# Substitutions in an antibody Fv directed at a DUF1801 protein

The target is a DUF1801 domain-containing protein from Micrococcaceae: MHSIIRESAPSLEPIVRWGLPFYVKDGQDVCYIKPDKEYLVFGFGEVVNPIQEEGAHMHPVAWTITSLDEATEATIRGLVEKAVS

The starting Fv is: VH: QVQLLESGGKLVKPGGSLRLSCAASGFTLSDYGMIWIRQAPGKGLEWISYINGEYDFKIYADSLMGRFTISRDNAKNSLYLQMNSLRTEDTAVYYCARITFEIITEDNEVQYVDHWGQGTLVTVSS VL: DIVMTQSPLSLPVTPGEPASISCRSSQSVVDSYGNNYLEWYLQKPGQSPQLLIYLASKRFSGVPDRFSGSGSGTDFTLKISRVEAEDAGVYYCMQNRYLPYTFGGGTKVEIK

Modelled complex:
């Protein structure tokens, strides 16, 4: 996961925040990884919302990942690329 | 009292392997961030790797990725560094160190490296 | 990687006189809350580094009042108001905002 994020957006700089890997641009948290026993959480920073639907009252900000297969990797790469513009 | 004690440093030949240990006392290792740092003789300090105790999240310096592995054993309150494919430029004193996390306000957490071990010398030479 | 540049490389000091050490980072080490992730260490001869200052200006527990840190963003200074013989050694700055964590090249303080 860490390598996927770094490859997809080399401009992101990794930090440790709340004991977790966060990836920042211009001092702002863009995304993070939260490892868990059976899965991973991938989420956006507080002010990042690269998936916006006009008129939506709910916005996806985090995903639980149970398997890191090719399709899931491609999805994560797309999300990271959108988050950095 | 917080104490960190590295051990396992010795003379090894290029291409060899070595495992370093860091015994922690006075605190629970899994509650903190832990790092390895090295210092080549007569030179400055270089960060090597990070492990988080709660999440078991690991990061390595890019130049050393794939040759070194950080790990811990919570039952022994100990941190480890497995070093493989050793090179002469890996000759250094190796330190383990502790990162404390401090909450200033609910959303404002900071970190700092507050305690270092005494170091263990690794010499890689023919 | 963030390059940390210290000056001077060597600093001979007469006991009782002040000392000042500069550290510059190649990019800002401040977060959105204004915290400057800059630490100062002293490595006395034959010893491991010991923390003096964290968050650019906060003295670590047990560190004498003669040590003070200042600066923000990219420019940082460690000052010793009255150097004592026990202050001899190599001083390092380090940033721990961004991975990889990086150190300055060191400033050797020698007592004349």
């Amino acid at each position: 996961m860490h390598s996927i994020i770094r490859e997809s957006a080399p401009s992101l700089e990794p930090i440790v925040r709340w004991g977790l890997p966060f990836y920042v641009k211009d001092g702002q948290d863009v995304c993070y990884i939260k490892p868990d026993k059976e899965y991973l959480v991938f989420g956006f920073g507080e002010v990042v919302n690269p998936i916006q639907e006009e008129g939506a009252h709910m916005h996806p900000v985090a995903w639980t990942i149970t398997s890191l297969d090719e399709a899931t990797e491609a999805t994560i790469r797309g999300l990271v690329e959108k988050a950095v513009s | 009292q917080v104490q960190l004690l590295e051990s396992g440093g010795k003379l090894v030949k290029p291409g060899g392997s070595l495992r370093l240990s860091c015994a922690a006392s006075g605190f629970t290792l899994s509650d903190y961030g832990m790092i390895w740092i090295r210092q080549a003789p007569g030179k400055g300090l270089e960060w090597i790797s990070y492990i988080n105790g709660e999440y078991d999240f690991k990061i390595y310096a890019d130049s050393l990725m794939g040759r070194f592995t950080i790990s811990r054993d919570n039952a022994k309150n100990s941190l480890y560094l497995q070093m493989n494919s050793l090179r002469t430029e890996d000759t250094a004193v190796y330190y383990c160190a502790r990162i404390t996390f401090e909450i200033i306000t609910e959303d404002n957490e900071v970190q700092y490296v507050d305690h270092w071990g005494q170091g263990t010398l690794v010499t890689v030479s023919s | 990687d963030i390059v940390m540049t210290q000056s001077p490389l060597s600093l001979p000091v007469t006991p009782g006189e002040p000392a000042s050490i500069s550290c510059r980072s190649s990019q800002s080490v401040v977060d959105s809350y204004g915290n400057n992730y800059l630490e100062w260490y002293l490595q006395k001869p034959g010893q491991s580094p010991q923390l003096l200052i964290y968050l650019a200006s906060k003295r670590f527990s047990g560190v004498p009042d003669r040590f003070s840190g200042s600066g923000s963003g990219t420019d940082f200074t460690l000052k010793i108001s009255r150097v004592e013989a026990e202050d001899a050694g190599v001083y390092y700055c380090m940033q721990n905002r961004y991975l990889p964590y990086t150190f300055g090249g060191g400033t050797k303080v020698e007592i004349k």

The site centers on target strand residues E13 to R17, L20 and P21, and the intervening W18–G19 loop. Binder residues are labeled heavy or light and numbered sequentially along each chain; unlabeled residues are the target's. All structures and effects are computed, and none is measured in the lab. Each mutant is compared with the parent, the best design so far.

## 1. Heavy 52 and 109

The heavy substitutions are N to F at position 52 (CDR-H2) and E to D at position 109 (CDR-H3). The original residues hydrogen-bond to the backbones of G19 and W18, respectively. Modeling suggests that affinity is about unchanged, and the parent stays. Heavy D109 preserves its bond, while heavy F52 only rests against G19.

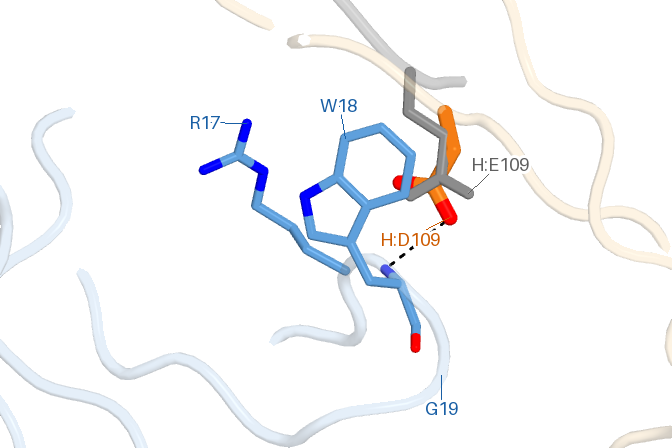
Heavy E to D at position 109 near R17, W18 and G19, with the old side chain gray, the new one orange and target residues blue. Each close-up shows one of several predicted models, with close polar atoms joined by dashes; a bond that most other predictions lack is treated as absent in the text.

## 2. Light 99 and 101

CDR-L3 takes L to W at position 99 and Y to S at position 101. Light L99 lies against P14, sharing a backbone hydrogen bond, and light Y101 grazes V16. We expect binding far weaker than the parent's. No reliable complex emerges, so crowding by tryptophan and loss of tyrosine's support remain conjectures.

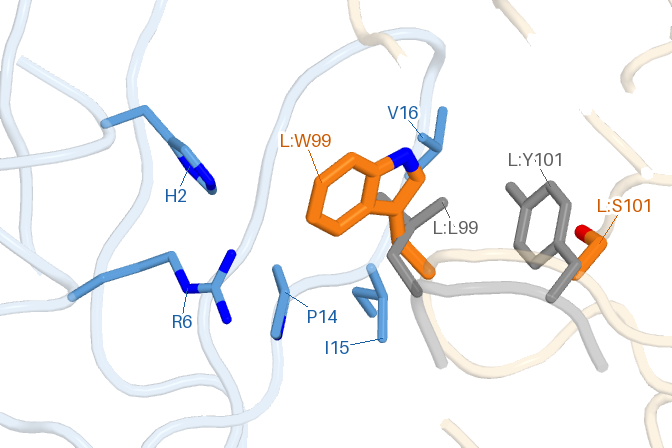
Light L to W at position 99 and Y to S at position 101, near P14, I15 and V16.

## 3. Heavy 55 and light 101

Heavy Y to N at position 55 accompanies light Y to M at position 101. Heavy Y55, in CDR-H2, contacts L20, K34 and P35, while light Y101 skims V16. Judged against the parent, the pair confers greatly diminished predicted binding. The Fv cannot be placed with confidence, and either missing ring could be responsible.

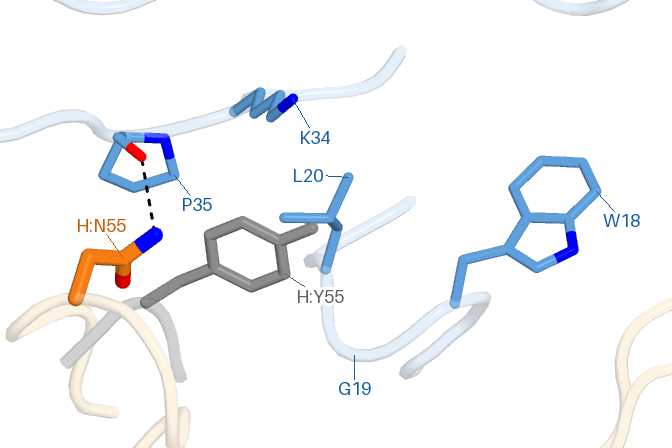
Heavy Y to N at position 55, near L20, K34 and P35.

## 4. Heavy 103 and 109

CDR-H3 takes I to M at position 103 and E to W at position 109. Heavy I103 brushes W18, whose backbone bonds to heavy E109. In silico, affinity declines sharply, leaving no dependable structure. Tryptophan cannot accept a hydrogen bond as a carboxylate does, which may matter, although methionine's effect is not isolated.

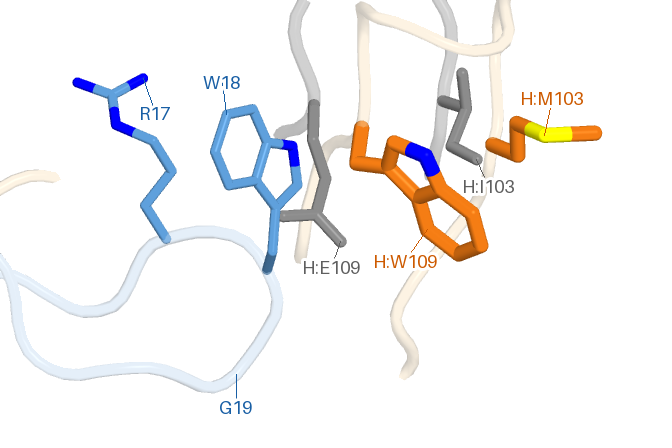
Heavy I to M at position 103 and E to W at position 109, near R17, W18 and G19.

## 5. Heavy 104 and 109

This mutant combines heavy I to P at position 104, which has no stable target contact, with heavy E to D at position 109, which bonds to W18. Modeling suggests a gain in affinity, and the mutant becomes the parent.

Heavy D109 keeps the bond and adds contact with R17. Heavy I103 settles against W18, while heavy F101 leaves G19. Since the aspartate also appears in neutral mutant 1, proline may help by stiffening CDR-H3, but neither is tested alone.

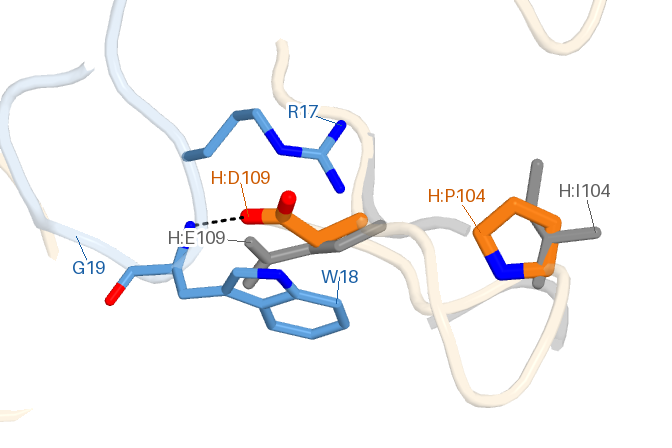
Heavy I to P at position 104 and E to D at position 109, near R17, W18 and G19.

## 6. Heavy 108 and light 101

Heavy N to D at position 108 (CDR-H3) joins light Y to N at position 101. Heavy N108 has marginal contact with R17 and W18, as light Y101 does with V16. Binding is expected to be much weaker than the parent's, and the binding geometry is unresolved. Serine, methionine and asparagine at light 101 all accompany large losses, suggesting that the tyrosine supports the Fv's own loops.

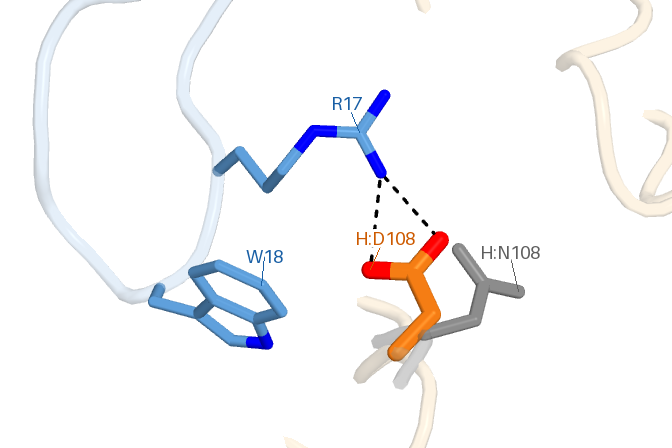
Heavy N to D at position 108, near R17 and W18.

## 7. Heavy 108 and 111

Heavy N to D at position 108, beside R17 and W18, now accompanies heavy Q to N at position 111, a CDR-H3 residue grazing V16. Relative to the parent, the pair confers diminished predicted binding. Heavy D108 forms a salt bridge with R17, heavy Y50 bonds to the G19 backbone, and heavy N111 still skims V16. These contacts do not explain the loss.

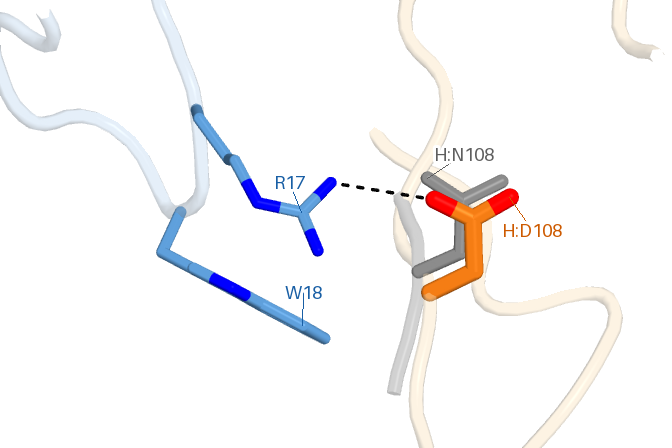
Heavy N to D at position 108, shown with R17 and W18.

## 8. Heavy 111 and light 32

The substitutions are heavy Q to H at position 111 and light S to N at position 32 (CDR-L1). Heavy Q111 just reaches V16, and light S32 has no lasting target contact. In silico, affinity improves, and both are carried forward.

Heavy H111 sits against V16, and light N32 hydrogen-bonds to the G27 backbone. Heavy F101 regains G19, and light Y33 bonds to R17. The ring may cover valine better, and asparagine may span a gap that serine cannot.

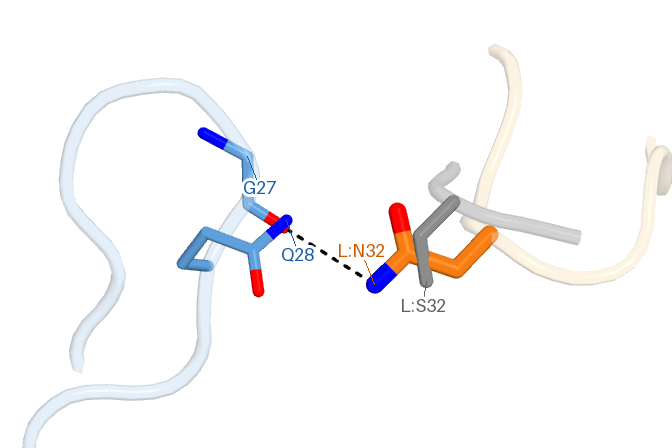
Light S to N at position 32, near G27 and Q28.

## 9. Heavy 52 and light 32

Heavy N to L at position 52 and light N to L at position 32 replace amides bonded to the backbones of G19 and G27, respectively. Modeling suggests that the binder loses affinity. Heavy L52 contacts V16, G19 and L20, while light L32 only brushes G27 and Q28. Mutant 1 tolerates losing the G19 bond, so the missing G27 bond is the likelier cause.

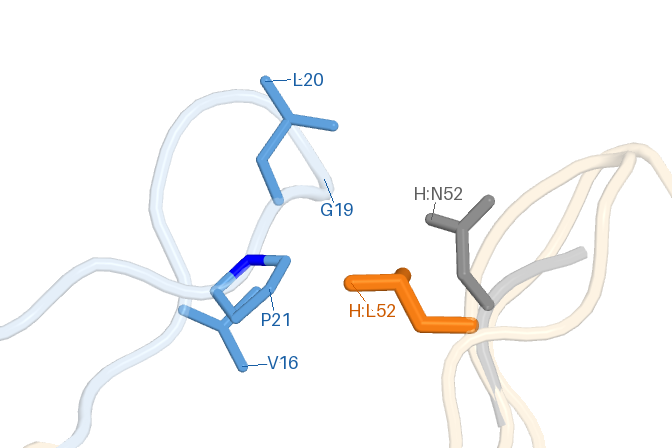
Heavy N to L at position 52, near V16, G19, L20 and P21.

## 10. Heavy 52 and 105

The heavy chain takes N to S at position 52, which bonds to G19, and T to F at position 105, which grazes W18 from CDR-H3. We expect binding on par with the parent's, and neither is kept. Heavy S52 scarcely reaches G19, heavy F105 finds no stable partner, and heavy H111 loses its packing with V16. The G19 bond again appears dispensable.

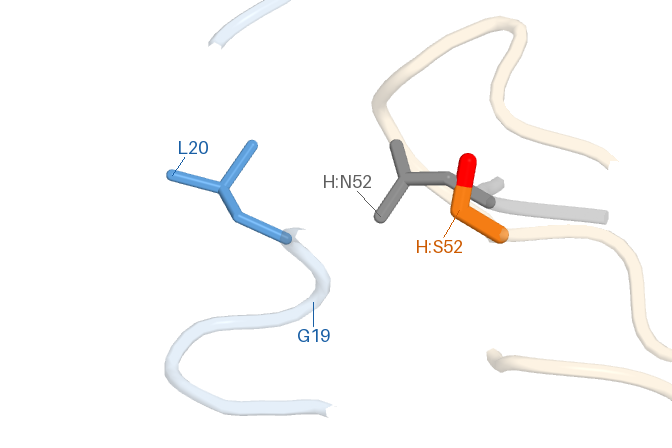
Heavy N to S at position 52, near G19 and L20.

## 11. Heavy 103 and light 98

Heavy I to Y at position 103 accompanies light Y to I at position 98 (CDR-L3). Heavy I103 contacts W18, and light Y98 covers E13, I15 and V24. The pair confers essentially no change in predicted binding, so the parent stands. Heavy Y103 still meets W18, but light I98 retains only E13. Heavy F101 leaves V16, and light Y33 loses its R17 bond. These contacts may be minor, or their loss offset.

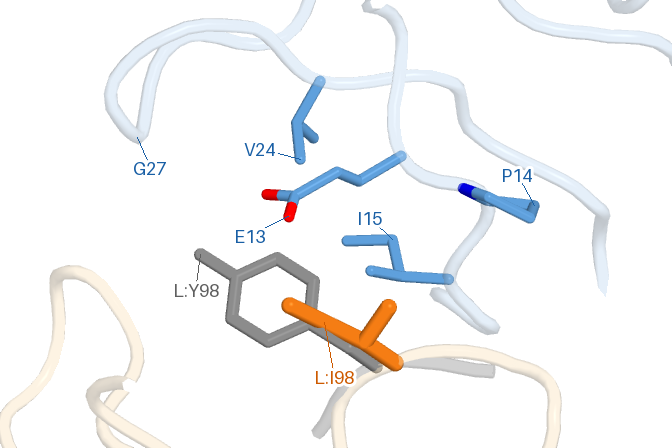
Light Y to I at position 98, near E13, I15 and V24.

## 12. Heavy 103 and light 33

Heavy I to L at position 103 alters a W18 contact, and light Y to S at position 33 replaces a CDR-L1 residue bonded to R17. Computed affinity declines relative to the parent. Heavy L103 still meets W18, while light S33 has no persistent contact. Mutant 11 tolerates losing the R17 bond, so the missing ring or leucine's different branching may matter more.

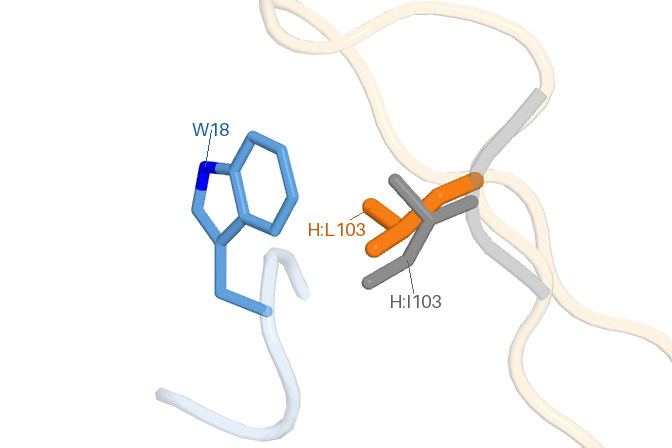
Heavy I to L at position 103, near W18.

## 13. Heavy 57 and light 97

Heavy F to R at position 57 (CDR-H2) joins light R to Y at position 97 (CDR-L3). Heavy F57 rests on P21 and P35, while light R97 skirts P14, I15, V16 and G27. Modeling suggests a large loss of affinity and yields no trustworthy arrangement. Charged arginine plausibly suits the prolines less than a ring does, though the light substitution may contribute.

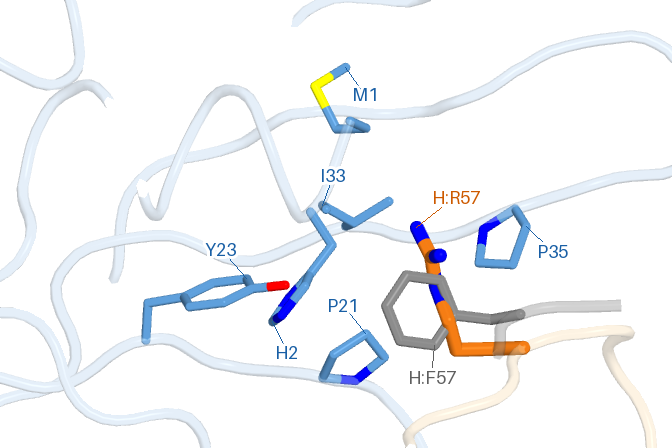
Heavy F to R at position 57, near P21, I33 and P35.

## 14. Heavy 52 and 58

CDR-H2 takes N to F at position 52, which bonds to G19, and K to S at position 58, which has no stable target contact. We expect binding stronger than the parent's, and both are kept.

Heavy F52 lies against nonpolar V16, L20 and P21, while heavy S58 remains unengaged. Heavy F57 gains I33, heavy Y55 trades L20 and K34 for K37, and light Y33 loses its R17 bond. Better nonpolar packing is a plausible cause. However, heavy F52 meets only G19 in neutral mutant 1, so its fit may depend on heavy S58 or the earlier substitutions.

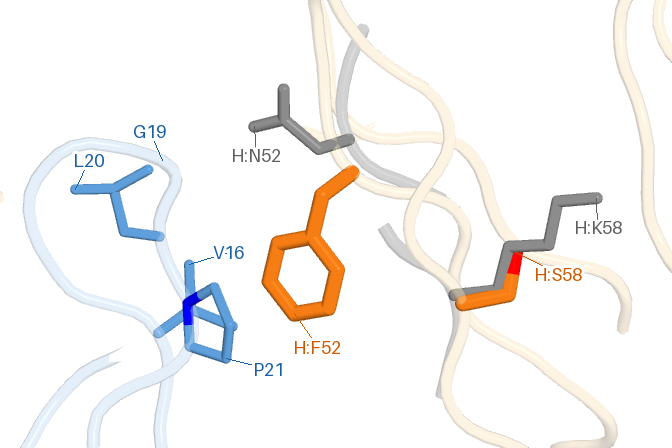
Heavy N to F at position 52 and K to S at position 58, near V16, G19, L20 and P21.

## 15. Heavy 50 and 57

CDR-H2 takes Y to G at position 50 and F to I at position 57. Heavy Y50 contacts V16, and heavy F57 spans M1, H2, P21, I33 and P35. Judged against the parent, the pair confers severely diminished predicted binding. Heavy G50 loses V16, heavy I57 misses M1 and H2, and heavy F52 leaves L20 and P21. New contacts, including a salt bridge from heavy D109 to R17, apparently cannot replace the aromatic packing.

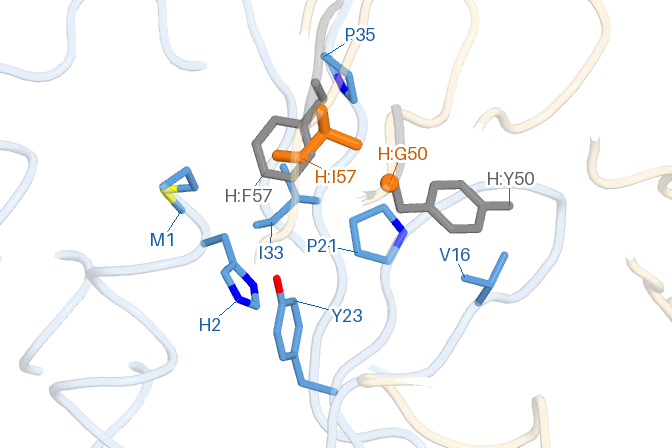
Heavy Y to G at position 50 and F to I at position 57, near V16, P21, I33 and P35.

## The resulting design and the target's preferences

Mutant 14 is the best overall, with predicted binding far stronger than the starting Fv's and a moderately confident interface. It carries heavy F52, S58, P104, D109 and H111, together with light N32.

Its sequence is: VH: QVQLLESGGKLVKPGGSLRLSCAASGFTLSDYGMIWIRQAPGKGLEWISYIFGEYDFSIYADSLMGRFTISRDNAKNSLYLQMNSLRTEDTAVYYCARITFEIPTEDNDVHYVDHWGQGTLVTVSS VL: DIVMTQSPLSLPVTPGEPASISCRSSQSVVDNYGNNYLEWYLQKPGQSPQLLIYLASKRFSGVPDRFSGSGSGTDFTLKISRVEAEDAGVYYCMQNRYLPYTFGGGTKVEIK

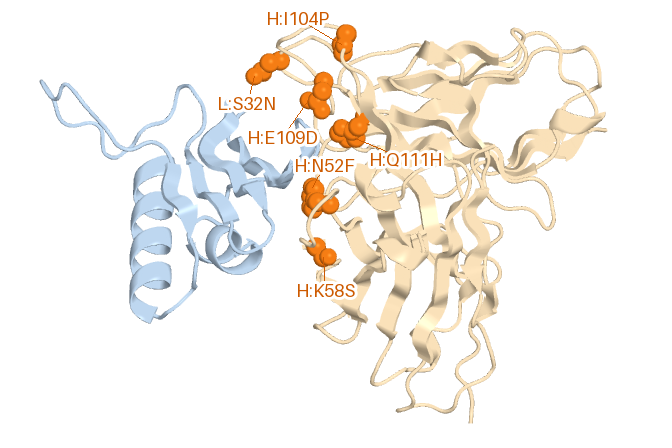
The whole final complex, with the target pale blue, the binder pale orange and side chains that differ from the start as orange spheres.

The predictions favor aromatic side chains at heavy 50, 52, 55 and 57, covering V16, L20, P21, I33 and P35. In CDR-H3, they favor proline at 104, histidine at 111 against V16, and a bulky residue at 103 and a carboxylate at 109 against W18. Backbone hydrogen bonds link heavy D107 to R17 and light L99 to P14. Amides at light 27 and 32 bond to E13 and the G27 backbone, respectively, while light R97 and Y98 cover I15.

The predictions disfavor stripping rings from CDR-H2, replacing light Y101 or Y33, and placing tryptophan at heavy 109 or leucine at light 32. An added salt bridge to R17 does not ensure a gain. Because every mutant carries paired substitutions, each single-position preference remains an inference.